User: The target is a helix-turn-helix transcriptional regulator from Acetobacteraceae.

Target sequence: MSPVSLLSIREVASRVGLSSGYLRKLVIAQKFPAPSHRFGPRAVRWLDSDLEAWLKKNASKRGGPKDDERNKE

Starting minibinder: MAERIRRFLERKRRKVEEILRGDDENKEEELERIQDDLLAMFARVRSALESGGDAEEARELFRELERFFDLVEEAVERIREERRRRELQ

The predicted pose of the binder on its target:
Amino acid sequence: MSPVSLLSIREVASRVGLSSGYLRKLVIAQKFPAPSHRFGPRAVRWLDSDLEAWLKKNASKRGGPKDDERNKE
Amino acid sequence: MAERIRRFLERKRRKVEEILRGDDENKEEELERIQDDLLAMFARVRSALESGGDAEEARELFRELERFFDLVEEAVERIREERRRRELQ
């Protein structure tokens, strides 16, 4: 049984290169995905898949992944 | 309901006043906890809207949450600026 990958605000902020404080501001201003889970009154979490989808939409110009063997030649 | 969330905001306003009145070295951390509480409430309002809640009510609550969040953020920034000034002395 695989656990769902849930990210804390510190983990999300690290992935997008922002401070946690700035990330909170973006969420409240509705300029970043809202947390999908809440574990207690101040513990919010994001699904890893939701963050990944958002990142791809906003940063799809990165180089291709290495697990594609088209460079095998 | 909106009334429940306004009571929540009143409690948090009192907590912010209490934090700012004190001289605790953990002021910034305590204010950040308030911001986490606001974020959790934001997520709650968002979930209610997605479940078919009143869109106009949700919009008003989002504005109230953002306004209070900004007030807390201003307090956090003042504490950070004061710390920076002390380091330059």

All structures and binding effects here are computed predictions, with no experimental measurements behind them.

In the first round, do the binder replacements L39F, A40G, L49S and E73H raise, lower or preserve predicted binding?

Model: They lower it, so the starting design stays. On binder helix 2, L39 rests against target V27, I28 and V44, and A40 against target P41; L49 and E73 have no steady contact. The variant cannot be placed reliably, though glycine at 40 and serine at 49 may weaken the helix.

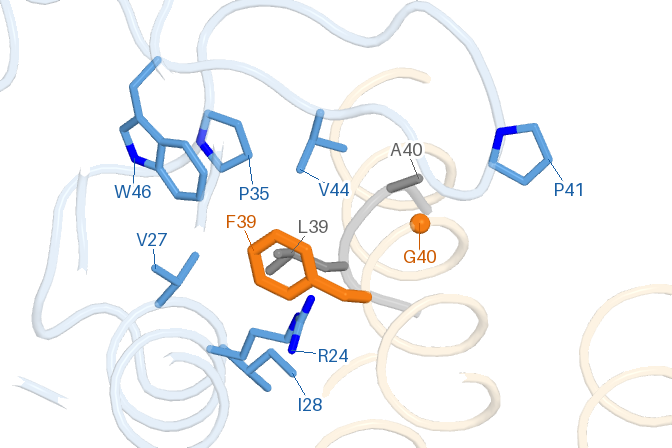
L39F and A40G near target V27, I28, P41 and V44, with old side chains gray, new ones orange and target residues blue. In every panel, a dashed line is a polar contact in that particular model; the text counts only contacts that most of the models share.

User: Is predicted binding lower or higher after E3R, D36E and E87L?

Model: Much lower. Of these binder residues, only D36 touches the target, through a salt bridge to its R24. Glutamate keeps that charge, and with no dependable pose, the contacts leave the drop unexplained.

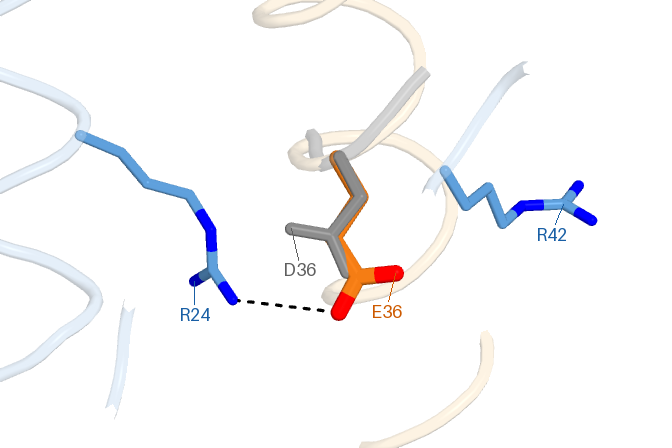
D36E with target R24 and R42.

User: If we make E32Q, R33W, A40L and F42W, do we lose predicted affinity?

Model: Yes, it falls sharply, and the pose becomes uncertain. Binder E32 and R33 only graze the target, while A40 meets target P41 and F42 lies against target V27, I28 and Q30. Tryptophan may be too bulky for that last spot.

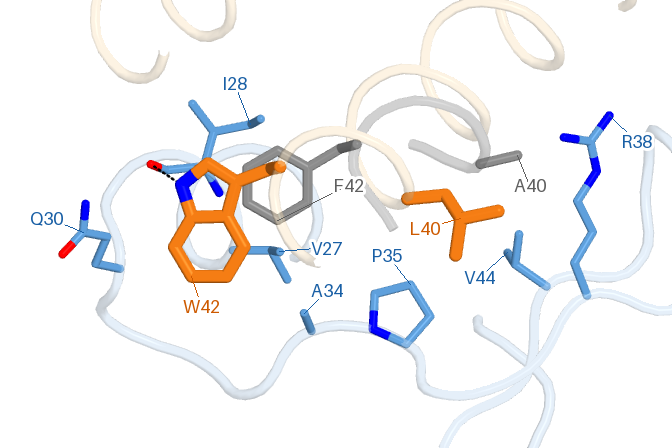
F42W and A40L near target V27, I28, Q30 and P35.

User: Should a variant with L38I, L39I and E66Y bind better or worse than the best design so far?

Model: Far worse, with no reliable placement in the model. Binder L38 brushes target I28, which L39 and helix 3's E66 contact more fully. Isoleucine branches near the backbone and may fit this patch less well than leucine.

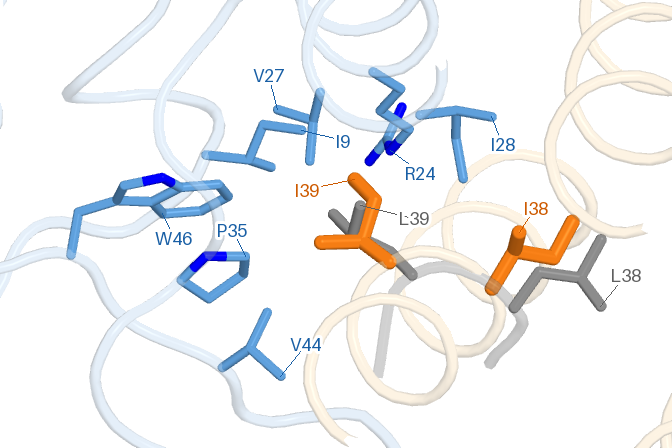
L39I and L38I near target V27, I28 and V44.

User: Is the binder predicted to improve with D36E, L39F, A40L and A43L?

Model: It appears so, greatly, and this becomes the best design so far. Binder F39 keeps target V27 and I28, trading V44 for target R24, P35 and W46, so its ring probably fills this largely nonpolar patch better. The longer E36 forms salt bridges with both target R24 and R42. Binder L40 leaves target P41 for the stems of target R38 and R42, while L43 keeps alanine's contact with target P35. Elsewhere, binder R46 gains target A34, and E73 pairs with target K25.

Three of these replacements appeared in losing variants, so their value seems to depend on what accompanies them.

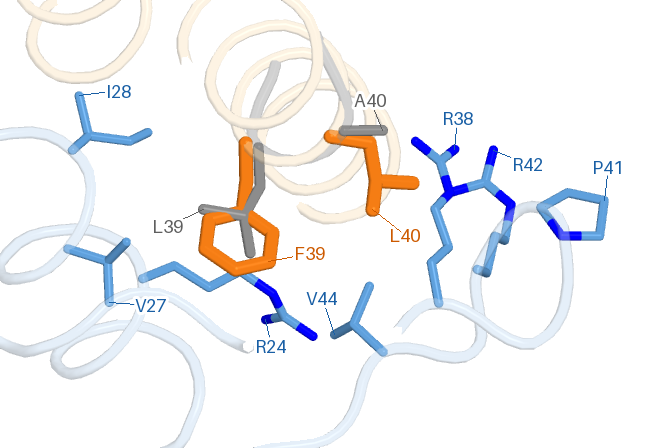
L39F and A40L near target V27, I28, R38 and R42, with the old binder laid onto the new pose.

User: Do R33K, L40Q, F62H and F69L raise, lower or preserve predicted binding?

Model: They lower it greatly, leaving no trustworthy pose. Binder R33 sits against the like-charged target R42, and F62 grazes target Q30. The loss more likely comes from making L40 polar beside the target's arginine stems, or removing the F69 ring from target R24, K25 and I28.

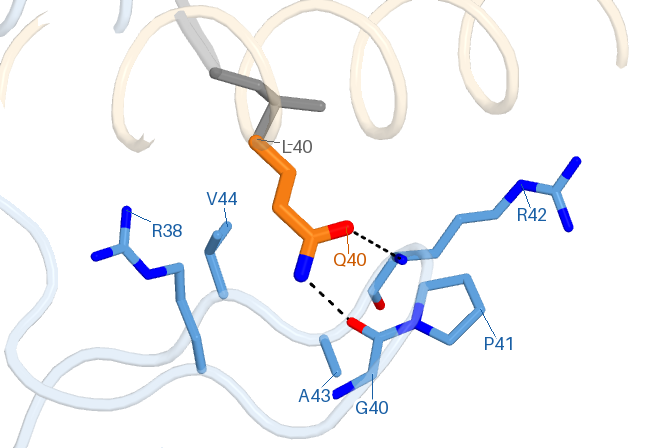
L40Q near target R38, P41 and R42.

User: Is predicted binding lower or higher after Q35E, E73F and A75N?

Model: Higher, and all three are carried forward. On binder helix 3, position 73 gives up its salt bridge to target K25 and lays a ring across target G21, Y22 and K25. Glycine has no side chain, which plausibly lets the ring settle close. Binder E35 now brushes target G21 and R24, and position 75 stays off the interface.

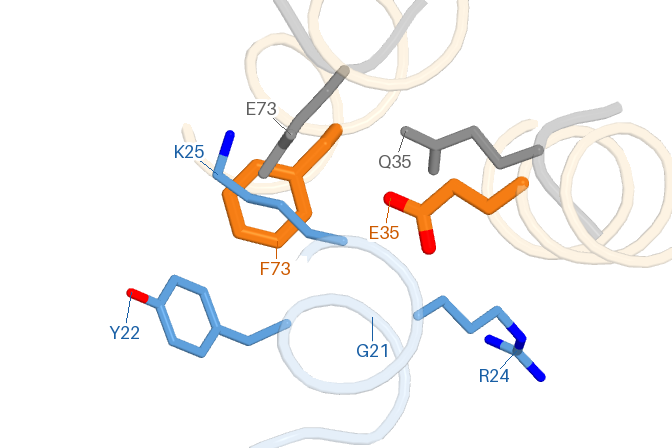
E73F and Q35E with target G21, Y22, R24 and K25.

User: If we make E28Q, L38V and E64Q, do we lose predicted affinity?

Model: No, it stays about the same, and the replacements are not kept. None of these binder positions holds a steady target contact before or after. Binder E35 and E36 gain salt bridges to target R24, without evident benefit.

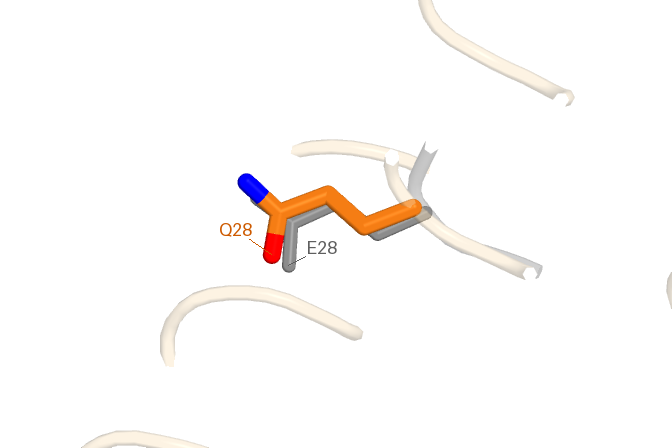
E28Q, with no target residue close enough to draw.

User: Should a variant with E35K, F62M and F73H bind better or worse?

Model: Far worse, by prediction, and its pose is unresolved. Binder F62 only skims target Q30. Lysine at 35 could be repelled by target R24, and histidine at 73 offers a smaller, more polar ring to target G21, Y22 and K25.

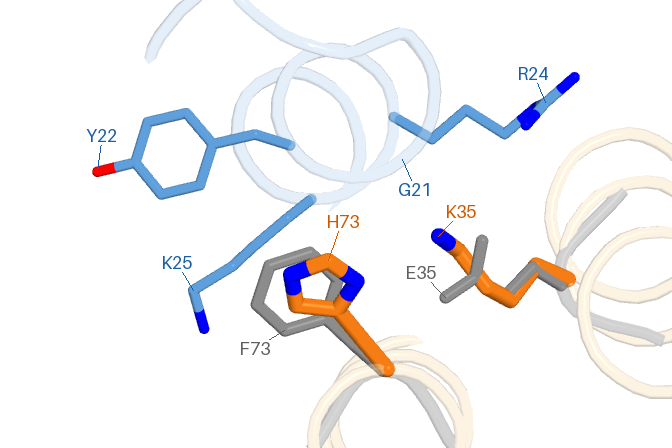
F73H and E35K near target G21, Y22, R24 and K25, with the variant laid onto the earlier design's pose.

User: Is the binder predicted to improve with E36L, L40E, L43N and F69Y?

Model: It appears not; binding worsens greatly, and no clear pose emerges. Binder 36 loses the charge that pairs with target R42. Polar groups also arrive where binder L40 meets target R42, L43 meets target P35, and F69 meets target I28. Any of these could be costly.

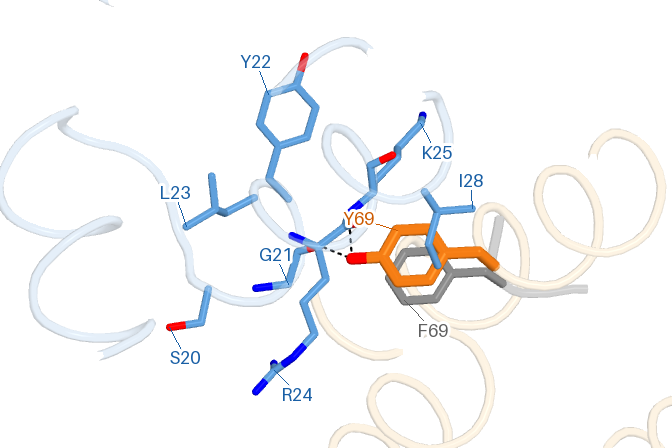
F69Y near target R24, K25 and I28.

User: Do L40V, F69D and F73L raise, lower or preserve predicted binding?

Model: They lower it. Binder V40 touches target P41 instead of R42. Binder D69 keeps target I28 but loses R24 and K25, despite their opposite charge, and L73 no longer reaches target Y22. Covering this target helix seems to matter more than adding an acid.

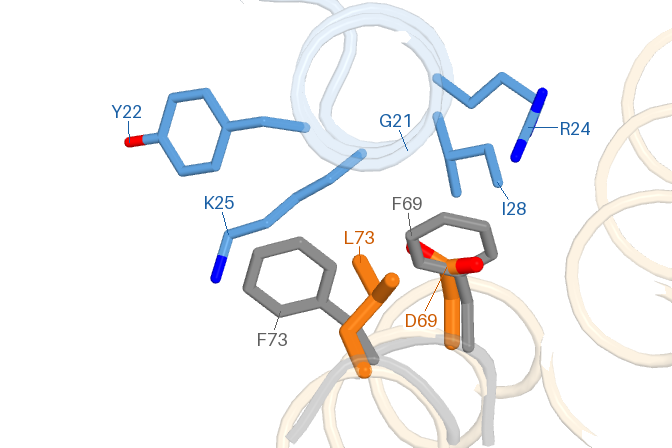
F69D and F73L with target G21, Y22, R24, K25 and I28.

User: Is predicted binding lower or higher after R33Q, E36D, F62S and F73I?

Model: Much lower. Binder 33 still grazes target R42, but the shorter D36 pairs with target R24 instead of R42. Binder S62 loses a faint touch on target Q30, and I73 keeps only target G21. Binder F42 and R46 also lose target V27 and A34, respectively, suggesting a wider loosening.

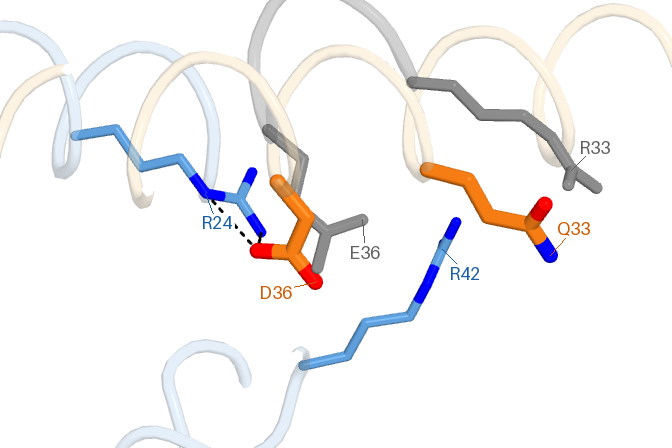
E36D and R33Q with target R24 and R42.

User: If we make E36L, F39I, L40A and F69W, do we lose predicted affinity?

Model: Yes, heavily, and the binder has no dependable placement. The replacements remove its salt bridge from 36 to target R42, shorten L40, and alter both F39 and F69, which flank target I28. Isoleucine may underfill one site and tryptophan crowd the other.

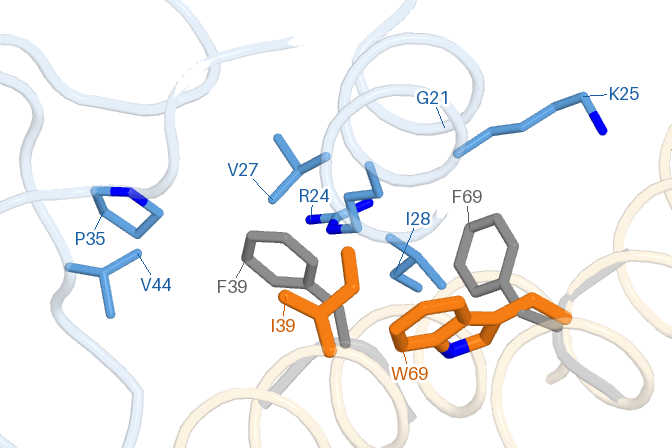
F39I and F69W near target R24, V27 and I28, with the variant laid onto the earlier design's pose.

User: Should a variant with E36D, F39M, E66D and D70G bind better or worse?

Model: Worse, the model predicts. Binder M39 keeps target R24, V27 and I28 but misses P35 and W46. Binder D36 again pairs with target R24 instead of R42, D66 only grazes target I28 and A29, and G70 loses the salt bridge to target K25. Each replacement seems to give up some reach.

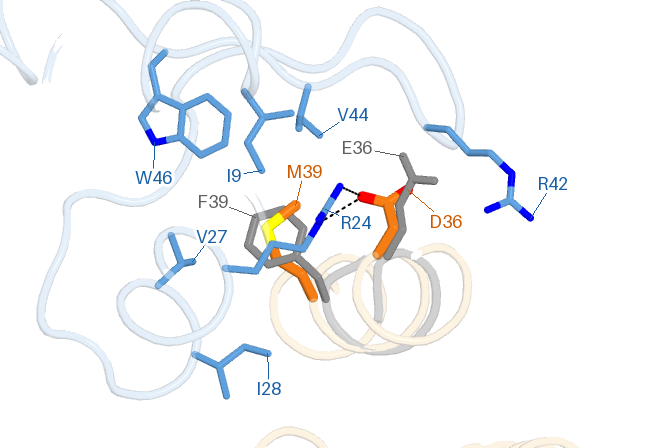
F39M and E36D near target R24, V27, I28, R42 and W46.

User: Is the binder predicted to improve with F42L, L43R, F69V and F73H?

Model: It appears not; binding drops steeply, and the pose is uncertain. The binder loses phenylalanines that cover target V27, I28 and the stretch from G21 to K25, and puts a charge where L43 meets target P35. That probably strips away too much nonpolar contact.

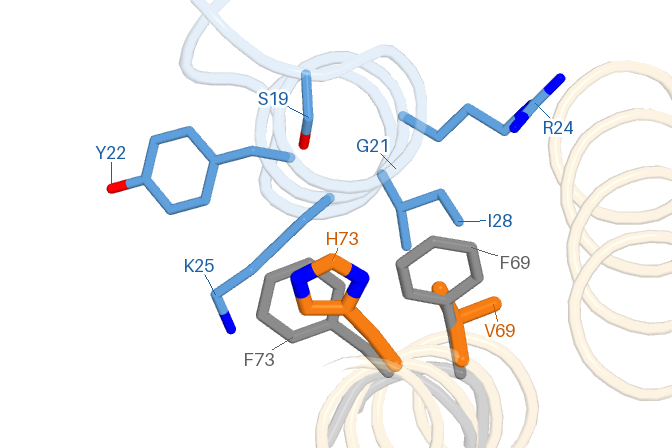
F73H and F69V near target G21, Y22, K25 and I28, with the variant laid onto the earlier design's pose.

User: Do E36Y, F62M, E66D and F73L raise, lower or preserve predicted binding?

Model: They lower it greatly. Binder Y36 lies against target R24 and R42 and hydrogen-bonds to the latter's backbone, but cannot form a salt bridge. Binder M62 loses target Q30, D66 loses target A29, and L73 loses target Y22. Binder F39 also slips off target P35, so the losses apparently outweigh the new contacts.

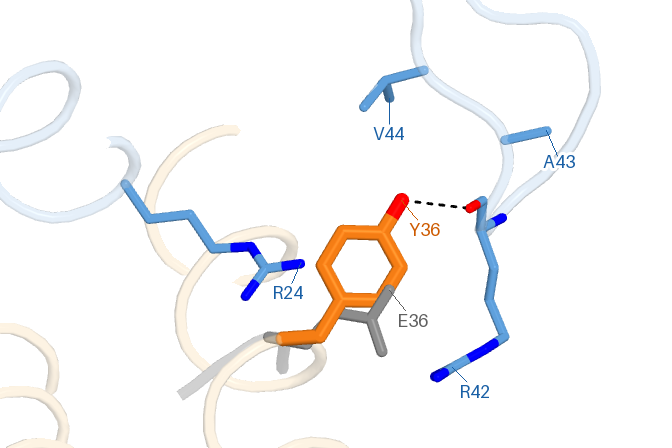
E36Y with target R24 and R42.

User: Is predicted binding lower or higher after E35Q, L43Y, E66I and F69D?

Model: Much lower, with no reliable pose. Binder 35 loses its charge near target R24, 43 grows bulkier at target P35, and 66 becomes branched beside target I28 and A29. Aspartate at 69 covered less of the target earlier and may do so again.

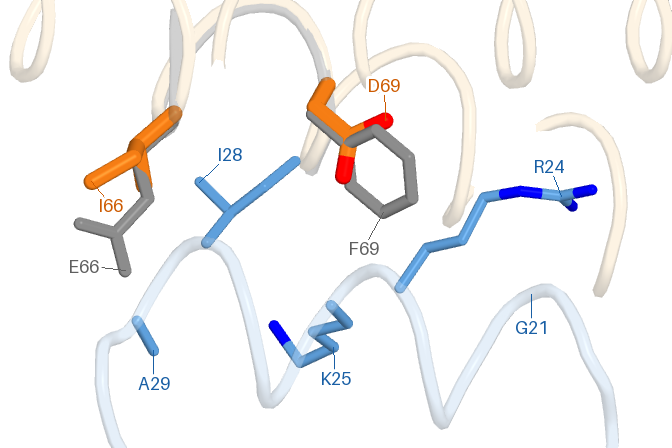
F69D and E66I near target R24, K25, I28 and A29, with the variant laid onto the earlier design's pose.

User: If we make E36P, E66I and F69H, do we lose predicted affinity?

Model: Yes, severely, and the model cannot settle on a pose. Proline removes the salt bridge to target R42 and probably distorts binder helix 2. Binder I66 and H69 also change the surface offered to target I28.

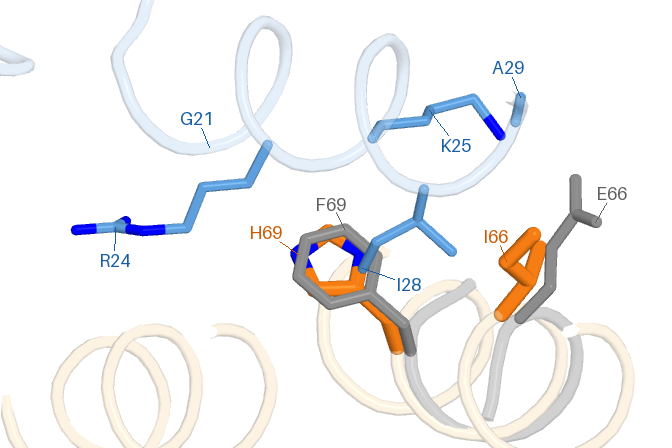
F69H and E66I near target K25, I28 and A29, with the variant laid onto the earlier design's pose.

User: Which design is best overall, and what does this target want?

Model: The best carries D36E, L39F, A40L and A43L from round five, plus Q35E, E73F and A75N from round seven. It is predicted to bind far better than the start, with a confidently modelled interface.

Final sequence: MAERIRRFLERKRRKVEEILRGDDENKEEELERIEEDLFLMFLRVRSALESGGDAEEARELFRELERFFDLVFENVERIREERRRRELQ

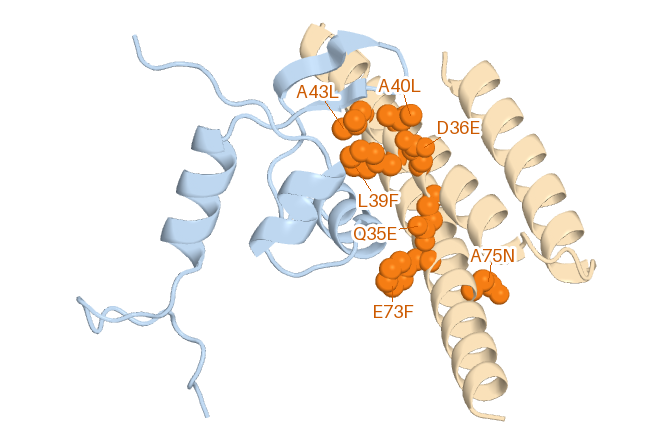
The whole final complex, with the target pale blue, the binder pale orange and side chains that differ from the start as orange spheres.

Every round changes several residues, so no single preference is isolated. Together, the predictions favor a nonpolar center with phenylalanine at binder 39, 42, 69 and 73. The first three surround target I28, with F39 reaching target P35 and W46, while F73 covers target G21, Y22 and K25. Leucine suits binder 40 and 43, against target R42 and P35.

Around that center, they favor acids facing the target's basic residues: binder E36 and D37 for target R42, and D70 for target K25. Binder E66 supplies the length to lie along target I28 and A29. Binder 28, 38 and 64 appear to tolerate conservative changes.

The predictions argue against replacing the phenylalanines with smaller, polar or bulkier side chains, putting polar residues at binder 40 or 43, shortening or neutralizing E36, and introducing glycine or proline into the contacting helices.